Student: The target is a Streptomyces SH3 domain-containing protein: MVTFGIVSAMGAAATTAGAAAADRAGVWAVEGHSFTIRAAASTSSAKLTTIGDSRAKVACTHTPCVRNDNGGSYTCWHGGPSDNDWLKVVWGNRSGWVAAACVEGGRI

The starting nanobody is: QVQLQESGGGLVQAGGSLRLSCATSTHKINKYRMAWFRQAPGKEREFVAVLSAYTGRTDYANSVKNRFTISRDNAKNTVYLQMNSLKPEDTAVYYCAATRDYYATSRPSDYDNWGQGTQVTVSS

Predicted structure:
């Protein structure tokens, strides 16, 4: 497996130690699509960044990811999934939220 | 809690096929990482197959690759395990499991919702 570190540009600090040593929950773009990290669990909240490279992994703040199951409704892309559940991720020195159905997820 | 109900188990001869189903009426199954596990008598529960939430990415235990296929029908709110070329060593109770945890992989402790299991017996 090719392991990318946490995105270290604007959106992520250097690799952040999660709860368990080698094991971190994280998300990445669905192949052929992008996802947006937002300030809150709502499409009306500020966009922090948009990620389209499926090889760029973003850590969740916790393992398992903290969820908001009653966030703002979203549709990922035209004809794509719709839902209202969100995941809390690391972005820089803070956290952000991603629409859960719009990302792949697993160990990073 | 997701209430999961397995069906489709039974007795089948080696080389035969069987399709297991795992359904729920309480939740939308596509929001969950769904997995099949199995447990033979005297052994620990072992991973068989997993299907990711929403996108449906799959993975399999090496012992069942190319013989078993996990799939999902969102309209019927059901996950399937198609088992082909069955061998006596596939004899086990098969369990459906679910989690919303994006960390979850192949360990039973990664899953927090379980069906009661369905027996598959493969005779030689």

Tutor: Every structure and outcome here is a computed prediction, not a measurement.

Student: Round one is Ser52Arg/Thr55Ser/Ser106Tyr. In the nanobody's CDR2, Ser52 grazes target Glu104, while Thr55 hydrogen-bonds to it and touches target Val30. CDR3's Ser106 has no stable partner. Harmful or helpful?

Tutor: Very harmful, by prediction. Arg52 bonds to target Gly105's backbone, Ser55 keeps its bond but loses packing, and Tyr106 stays unengaged. No single culprit is clear.

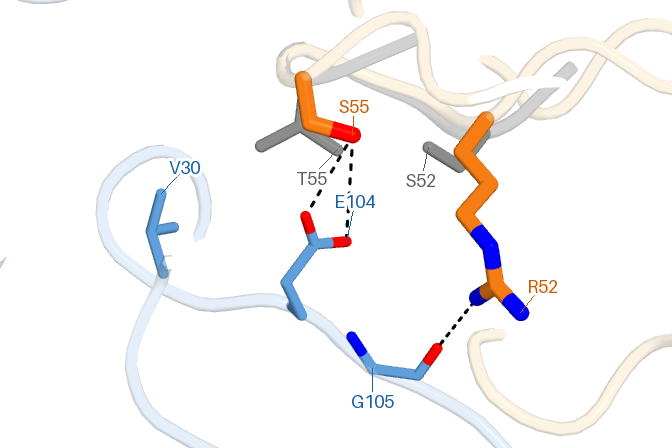
Thr55Ser and Ser52Arg near target Val30, Glu104 and Gly105, with old side chains gray, new ones orange and target residues blue. Only one of the repeated predictions is pictured each time, with dashes for its possible hydrogen bonds; the text goes by what most predictions agree on, which may be fewer bonds.

Student: How does Arg33Thr/Tyr54Trp/Thr105Glu change binding? CDR1's Arg33 bonds to target Gly105, CDR2's Tyr54 bonds to target Asp83 and Asp85, and CDR3's Thr105 rests against target Arg107.

Tutor: It erodes predicted binding. Glu105 gains a salt bridge to target Arg107, but the hydrogen bonds lost at 33 and 54 probably outweigh it.

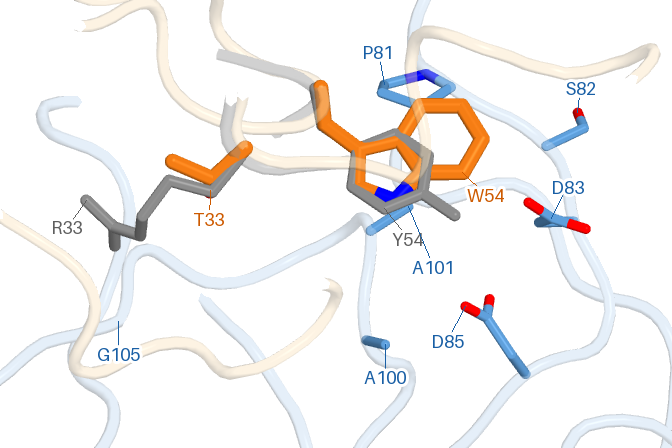
Tyr54Trp and Arg33Thr near target Asp83, Asp85 and Gly105.

Student: Is Ser52Tyr/Tyr103Gly a downgrade? Ser52 makes little contact, but CDR3's Tyr103 lies across target Asp23, Arg24, Ala25, Thr63 and Arg107.

Tutor: No, a predicted upgrade, and now the incumbent. Tyr52 only brushes the target, while Gly103's backbone bonds to target Arg107. Removing the ring may let the loop settle better.

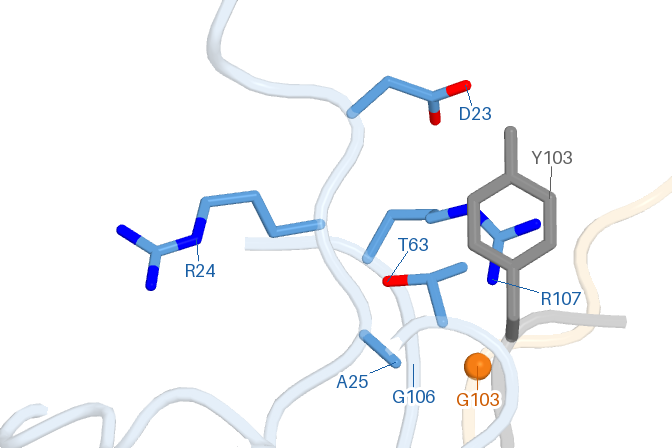
Tyr103Gly near target Asp23, Thr63 and Arg107.

Student: Is Asn30Arg/Thr105Glu likely to reinforce the interaction? CDR1's Asn30 is unengaged, and Thr105 leans on target Arg107.

Tutor: Yes, reinforcement is predicted, so both carry forward. Arg30 forms a salt bridge with target Asp83, and Glu105 with target Arg107. Either charge pairing could explain the gain.

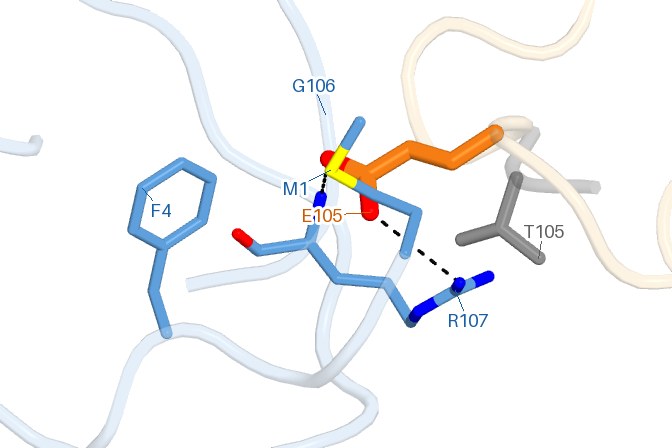
Thr105Glu near target Gly106 and Arg107.

Student: Would Asp101Asn/Gly103Phe/Glu105Tyr be a gain or a loss? In CDR3, Asp101 touches target Pro64, Gly103 skims the surface, and Glu105 holds its bridge.

Tutor: A large predicted loss. Asn101 keeps its contact and Phe103 packs broadly, but Tyr105 cannot form the bridge. Lost charge and restored bulk are both suspects.

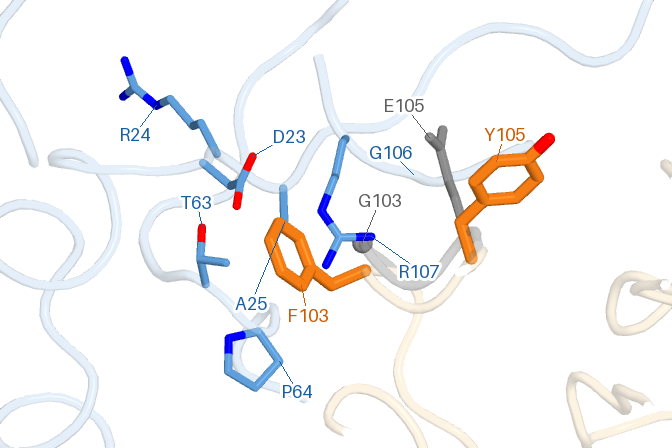
Gly103Phe and Glu105Tyr near target Asp23, Thr63 and Arg107.

Student: Is Arg57Lys/Glu105Gly harmful or helpful? CDR2's Arg57 pairs with target Glu104, and Glu105 with target Arg107.

Tutor: Harmful, as modelled. Both salt bridges vanish, which probably explains it. Lysine keeps the charge but scarcely reaches its partner.

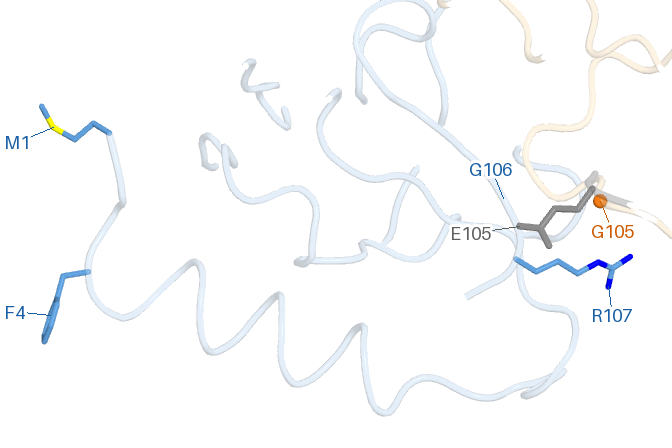
Glu105Gly near target Gly106 and Arg107.

Student: What does Arg100Asn/Asp101Leu/Arg107Ile do? In CDR3, Arg100 bridges target Asp69 and Asp85, Asp101 touches target Pro64, and the nanobody's own Arg107 pairs with target Asp23.

Tutor: It sharply erodes predicted binding. Leu101 keeps its contact, but both arginines' bridges disappear, plausibly leaving those target acids unsatisfied.

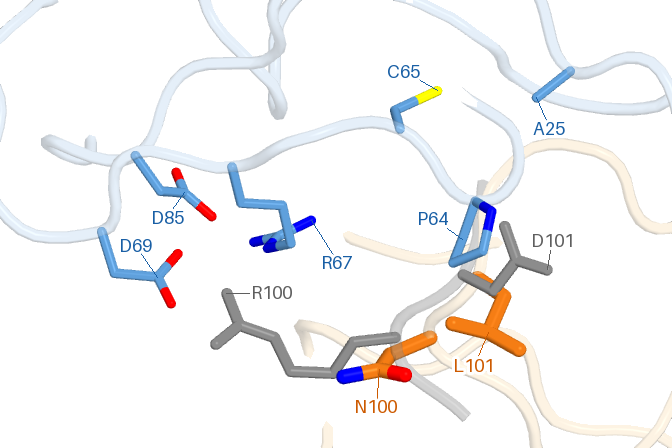
Arg100Asn and Asp101Leu near target Pro64, Asp69 and Asp85.

Student: Is Tyr54Asp/Asp59Glu/Arg107Glu a downgrade? Tyr54 bonds to target Asp83 and Asp85, CDR2's Asp59 is unengaged, and nanobody Arg107 bridges target Asp23.

Tutor: Yes, a predicted downgrade. Neither new glutamate engages the target, and Asp54 sits beside two target acids, which probably repel it.

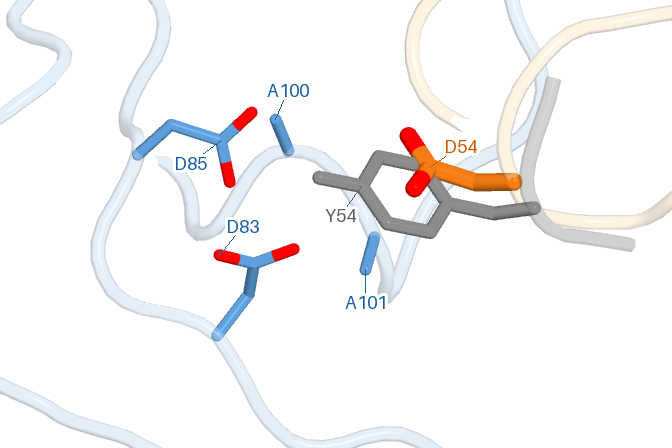
Tyr54Asp near target Asp83 and Asp85.

Student: Should Asp59Asn/Asp110Ser reinforce the interaction? Asp59 has no partner, while CDR3's Asp110 bridges target Arg107.

Tutor: No, it is predicted to undermine it badly. Asn59 stays unengaged, Ser110 loses the bridge, and nanobody Arg33 and Tyr54 lose hydrogen bonds, suggesting a wider shift.

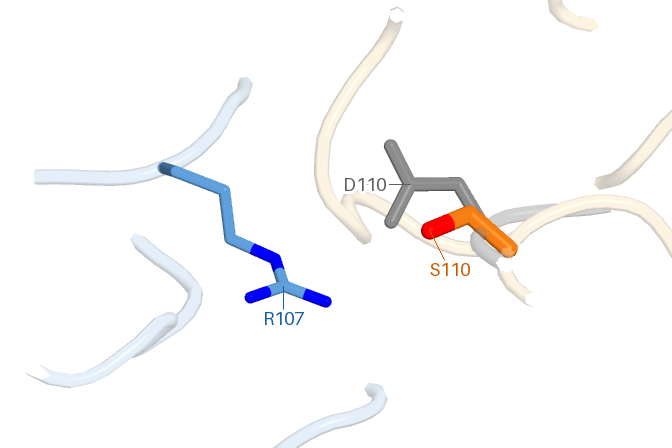
Asp110Ser near target Arg107.

Student: Gain or loss for Gly103Tyr/Glu105Arg? Gly103 skims target Ala25, Gly106 and Arg107, and Glu105 pairs with that arginine.

Tutor: A large computed loss. Tyr103 regains broad packing, but Arg105 replaces an attraction with a like charge, a likely cost.

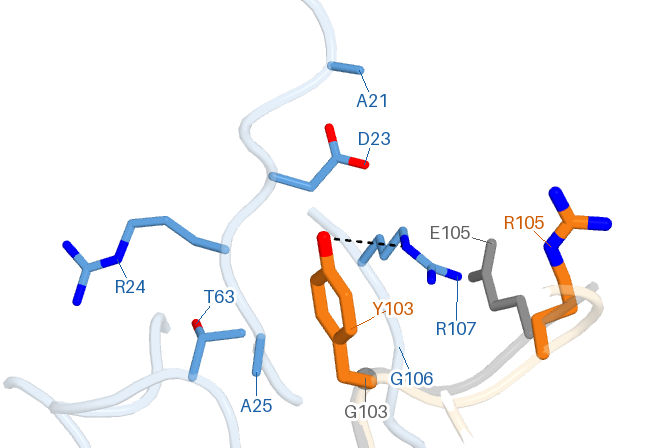
Gly103Tyr and Glu105Arg near target Asp23, Thr63 and Arg107.

Student: Does Tyr54Leu/Tyr102Asp help or harm? Tyr54 bonds to the target's aspartates. CDR3's Tyr102 nestles against target Leu87, Ala100 and Val103 and bonds to the target's backbone.

Tutor: It greatly harms the prediction. No reliable bound arrangement emerges, so new contacts cannot be read. One or both tyrosines may be anchors.

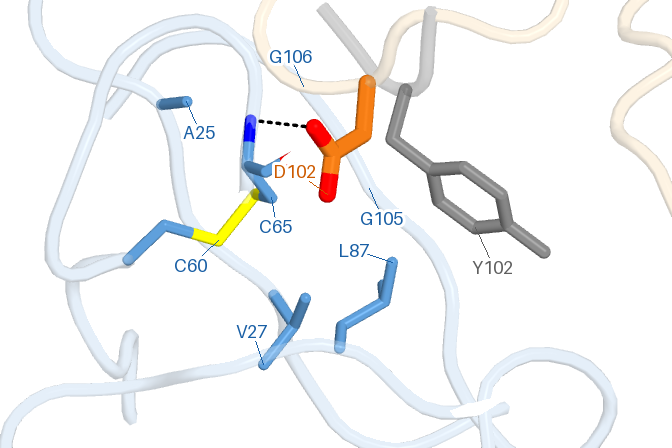
Tyr102Asp with target Cys65, Leu87 and Gly106.

Student: How does Arg100Gln/Gly103Leu change binding? Arg100 bridges target Asp69 and Asp85, and Gly103 makes only glancing contact.

Tutor: It greatly weakens modelled binding. Leu103 adds packing, and Gln100 still touches target Arg67 but loses the bridges. Position 100 appears to need its charge, though bulk at 103 may contribute.

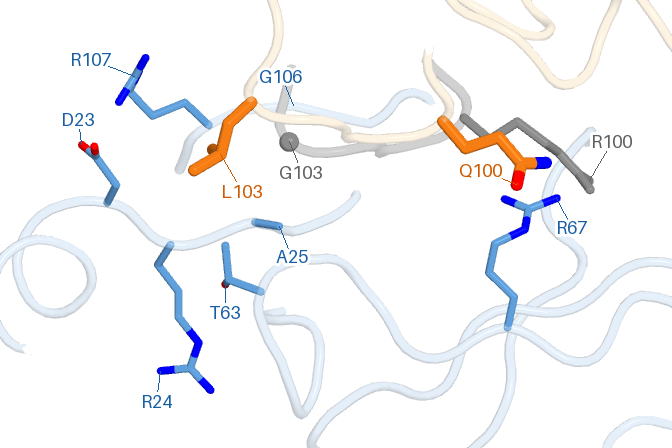
Gly103Leu and Arg100Gln near target Asp23, Thr63 and Arg67.

Student: Is Gly103Asp/Asp110Trp a step down? Gly103 skims the surface, and Asp110 pairs with target Arg107.

Tutor: Yes, a steep predicted one. Asp103 meets target Ala25, Thr63 and Pro64, and Trp110 meets target Asp23. That packing apparently cannot replace the bridge, glycine's flexibility, or both.

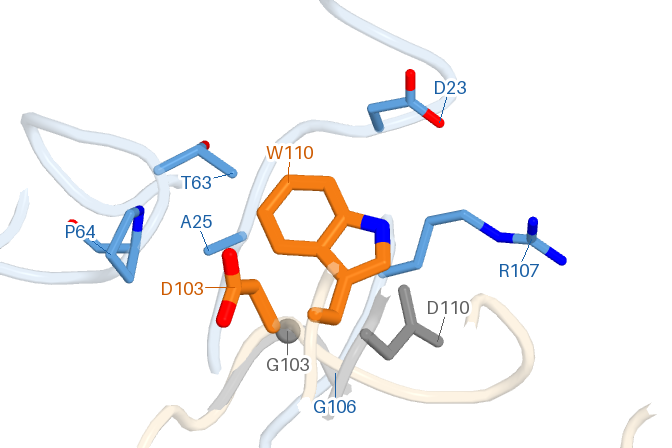
Gly103Asp and Asp110Trp near target Asp23, Pro64 and Arg107.

Student: Is Arg30Lys/Arg57His/Tyr102Arg likely to reinforce things? The arginines bridge target Asp83 and Glu104 respectively, and Tyr102 sits against target Leu87.

Tutor: No, weaker binding is expected. Arg102 retains that contact and bonds to the backbone, but packs less. Lys30 and His57 form no bridges, which may matter too.

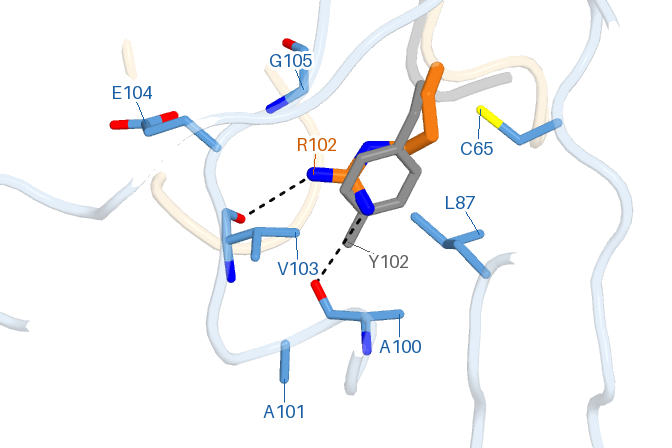
Tyr102Arg near target Leu87, Ala100 and Val103.

Student: Would Ser106Ala/Arg107Ile be a gain or a loss? Ser106 grazes target Arg107, while nanobody Arg107 touches it and bridges target Asp23.

Tutor: A predicted loss. Neither replacement engages the target, suggesting the bridge is worth having two positive charges close together.

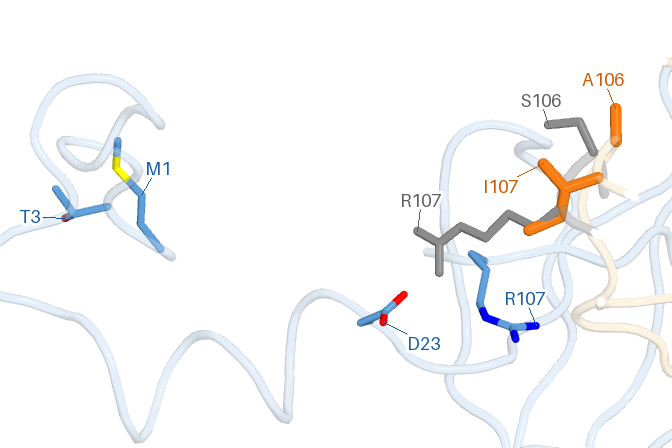
Arg107Ile and Ser106Ala near target Asp23 and Arg107.

Student: Is Lys28Thr/Thr55Ser/Ala104Pro harmful or helpful? CDR1's Lys28 and CDR3's Ala104 are unengaged, and Thr55 contacts target Val30 and Glu104.

Tutor: Helpful, by prediction, and it becomes the incumbent. Thr28 stays free, Ser55 bonds to target Glu104, and Pro104 settles against target Asp23 and Thr63. Nanobody Asp101 also gains a bridge to target Arg67. Proline may steady the loop, though its effect is not isolated.

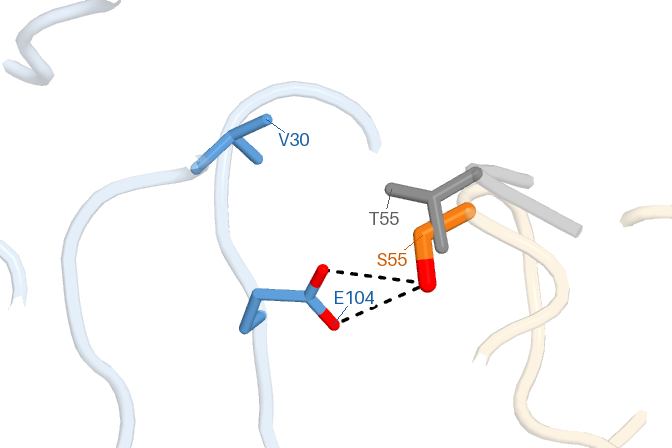
Thr55Ser near target Val30 and Glu104.

Student: How does Tyr54Phe/Gly103Ile change binding? Tyr54 bonds to target Asp83 and Asp85, and Gly103 shares a backbone hydrogen bond with target Arg107.

Tutor: It severely erodes predicted binding. Phe54 keeps the packing and Ile103 touches target Thr63 and Pro64, but those hydrogen bonds disappear, probably explaining the drop.

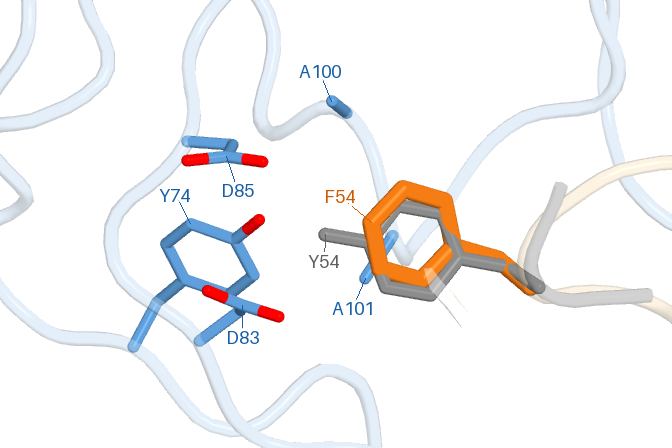
Tyr54Phe near target Asp83, Asp85 and Ala101.

Student: Which design is best overall?

Tutor: Round sixteen's, predicted to be far better than the start. It carries Lys28Thr/Asn30Arg/Ser52Tyr/Thr55Ser/Tyr103Gly/Ala104Pro/Thr105Glu: QVQLQESGGGLVQAGGSLRLSCATSTHTIRKYRMAWFRQAPGKEREFVAVLYAYSGRTDYANSVKNRFTISRDNAKNTVYLQMNSLKPEDTAVYYCAATRDYGPESRPSDYDNWGQGTQVTVSS

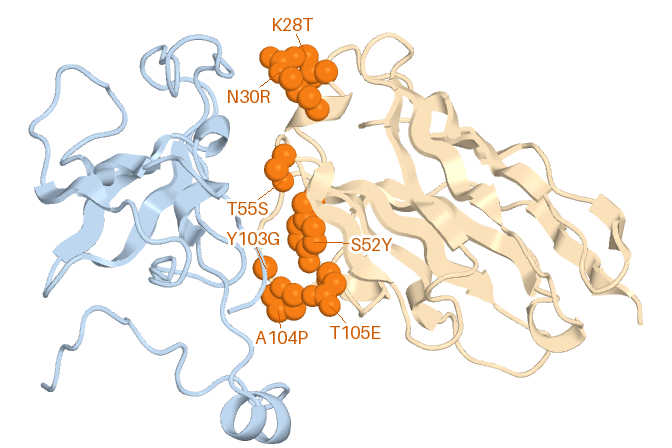
The final complex, with the target pale blue, the nanobody pale orange and changed side chains as orange spheres.

Student: What does this target want from a binder?

Tutor: The mutations come in groups, so individual roles are inferred. The predictions favor arginines at nanobody positions 30, 57 and 100, facing target Asp83, Glu104 and the Asp69/Asp85 pair, and glutamate at 105, facing target Arg107. They also favor keeping nanobody Arg107 and Asp110, although their bridges do not appear in the final complex.

Tyrosine suits 54, where its hydroxyl reaches the target's aspartates, and 102, where its ring meets target Leu87. Glycine at 103 with proline at 104 seems to fit the loop to the surface. Avoid removing or reversing the paired charges, putting an acid at 54, or enlarging 103: every round that restores a side chain there fares far worse, despite the added packing.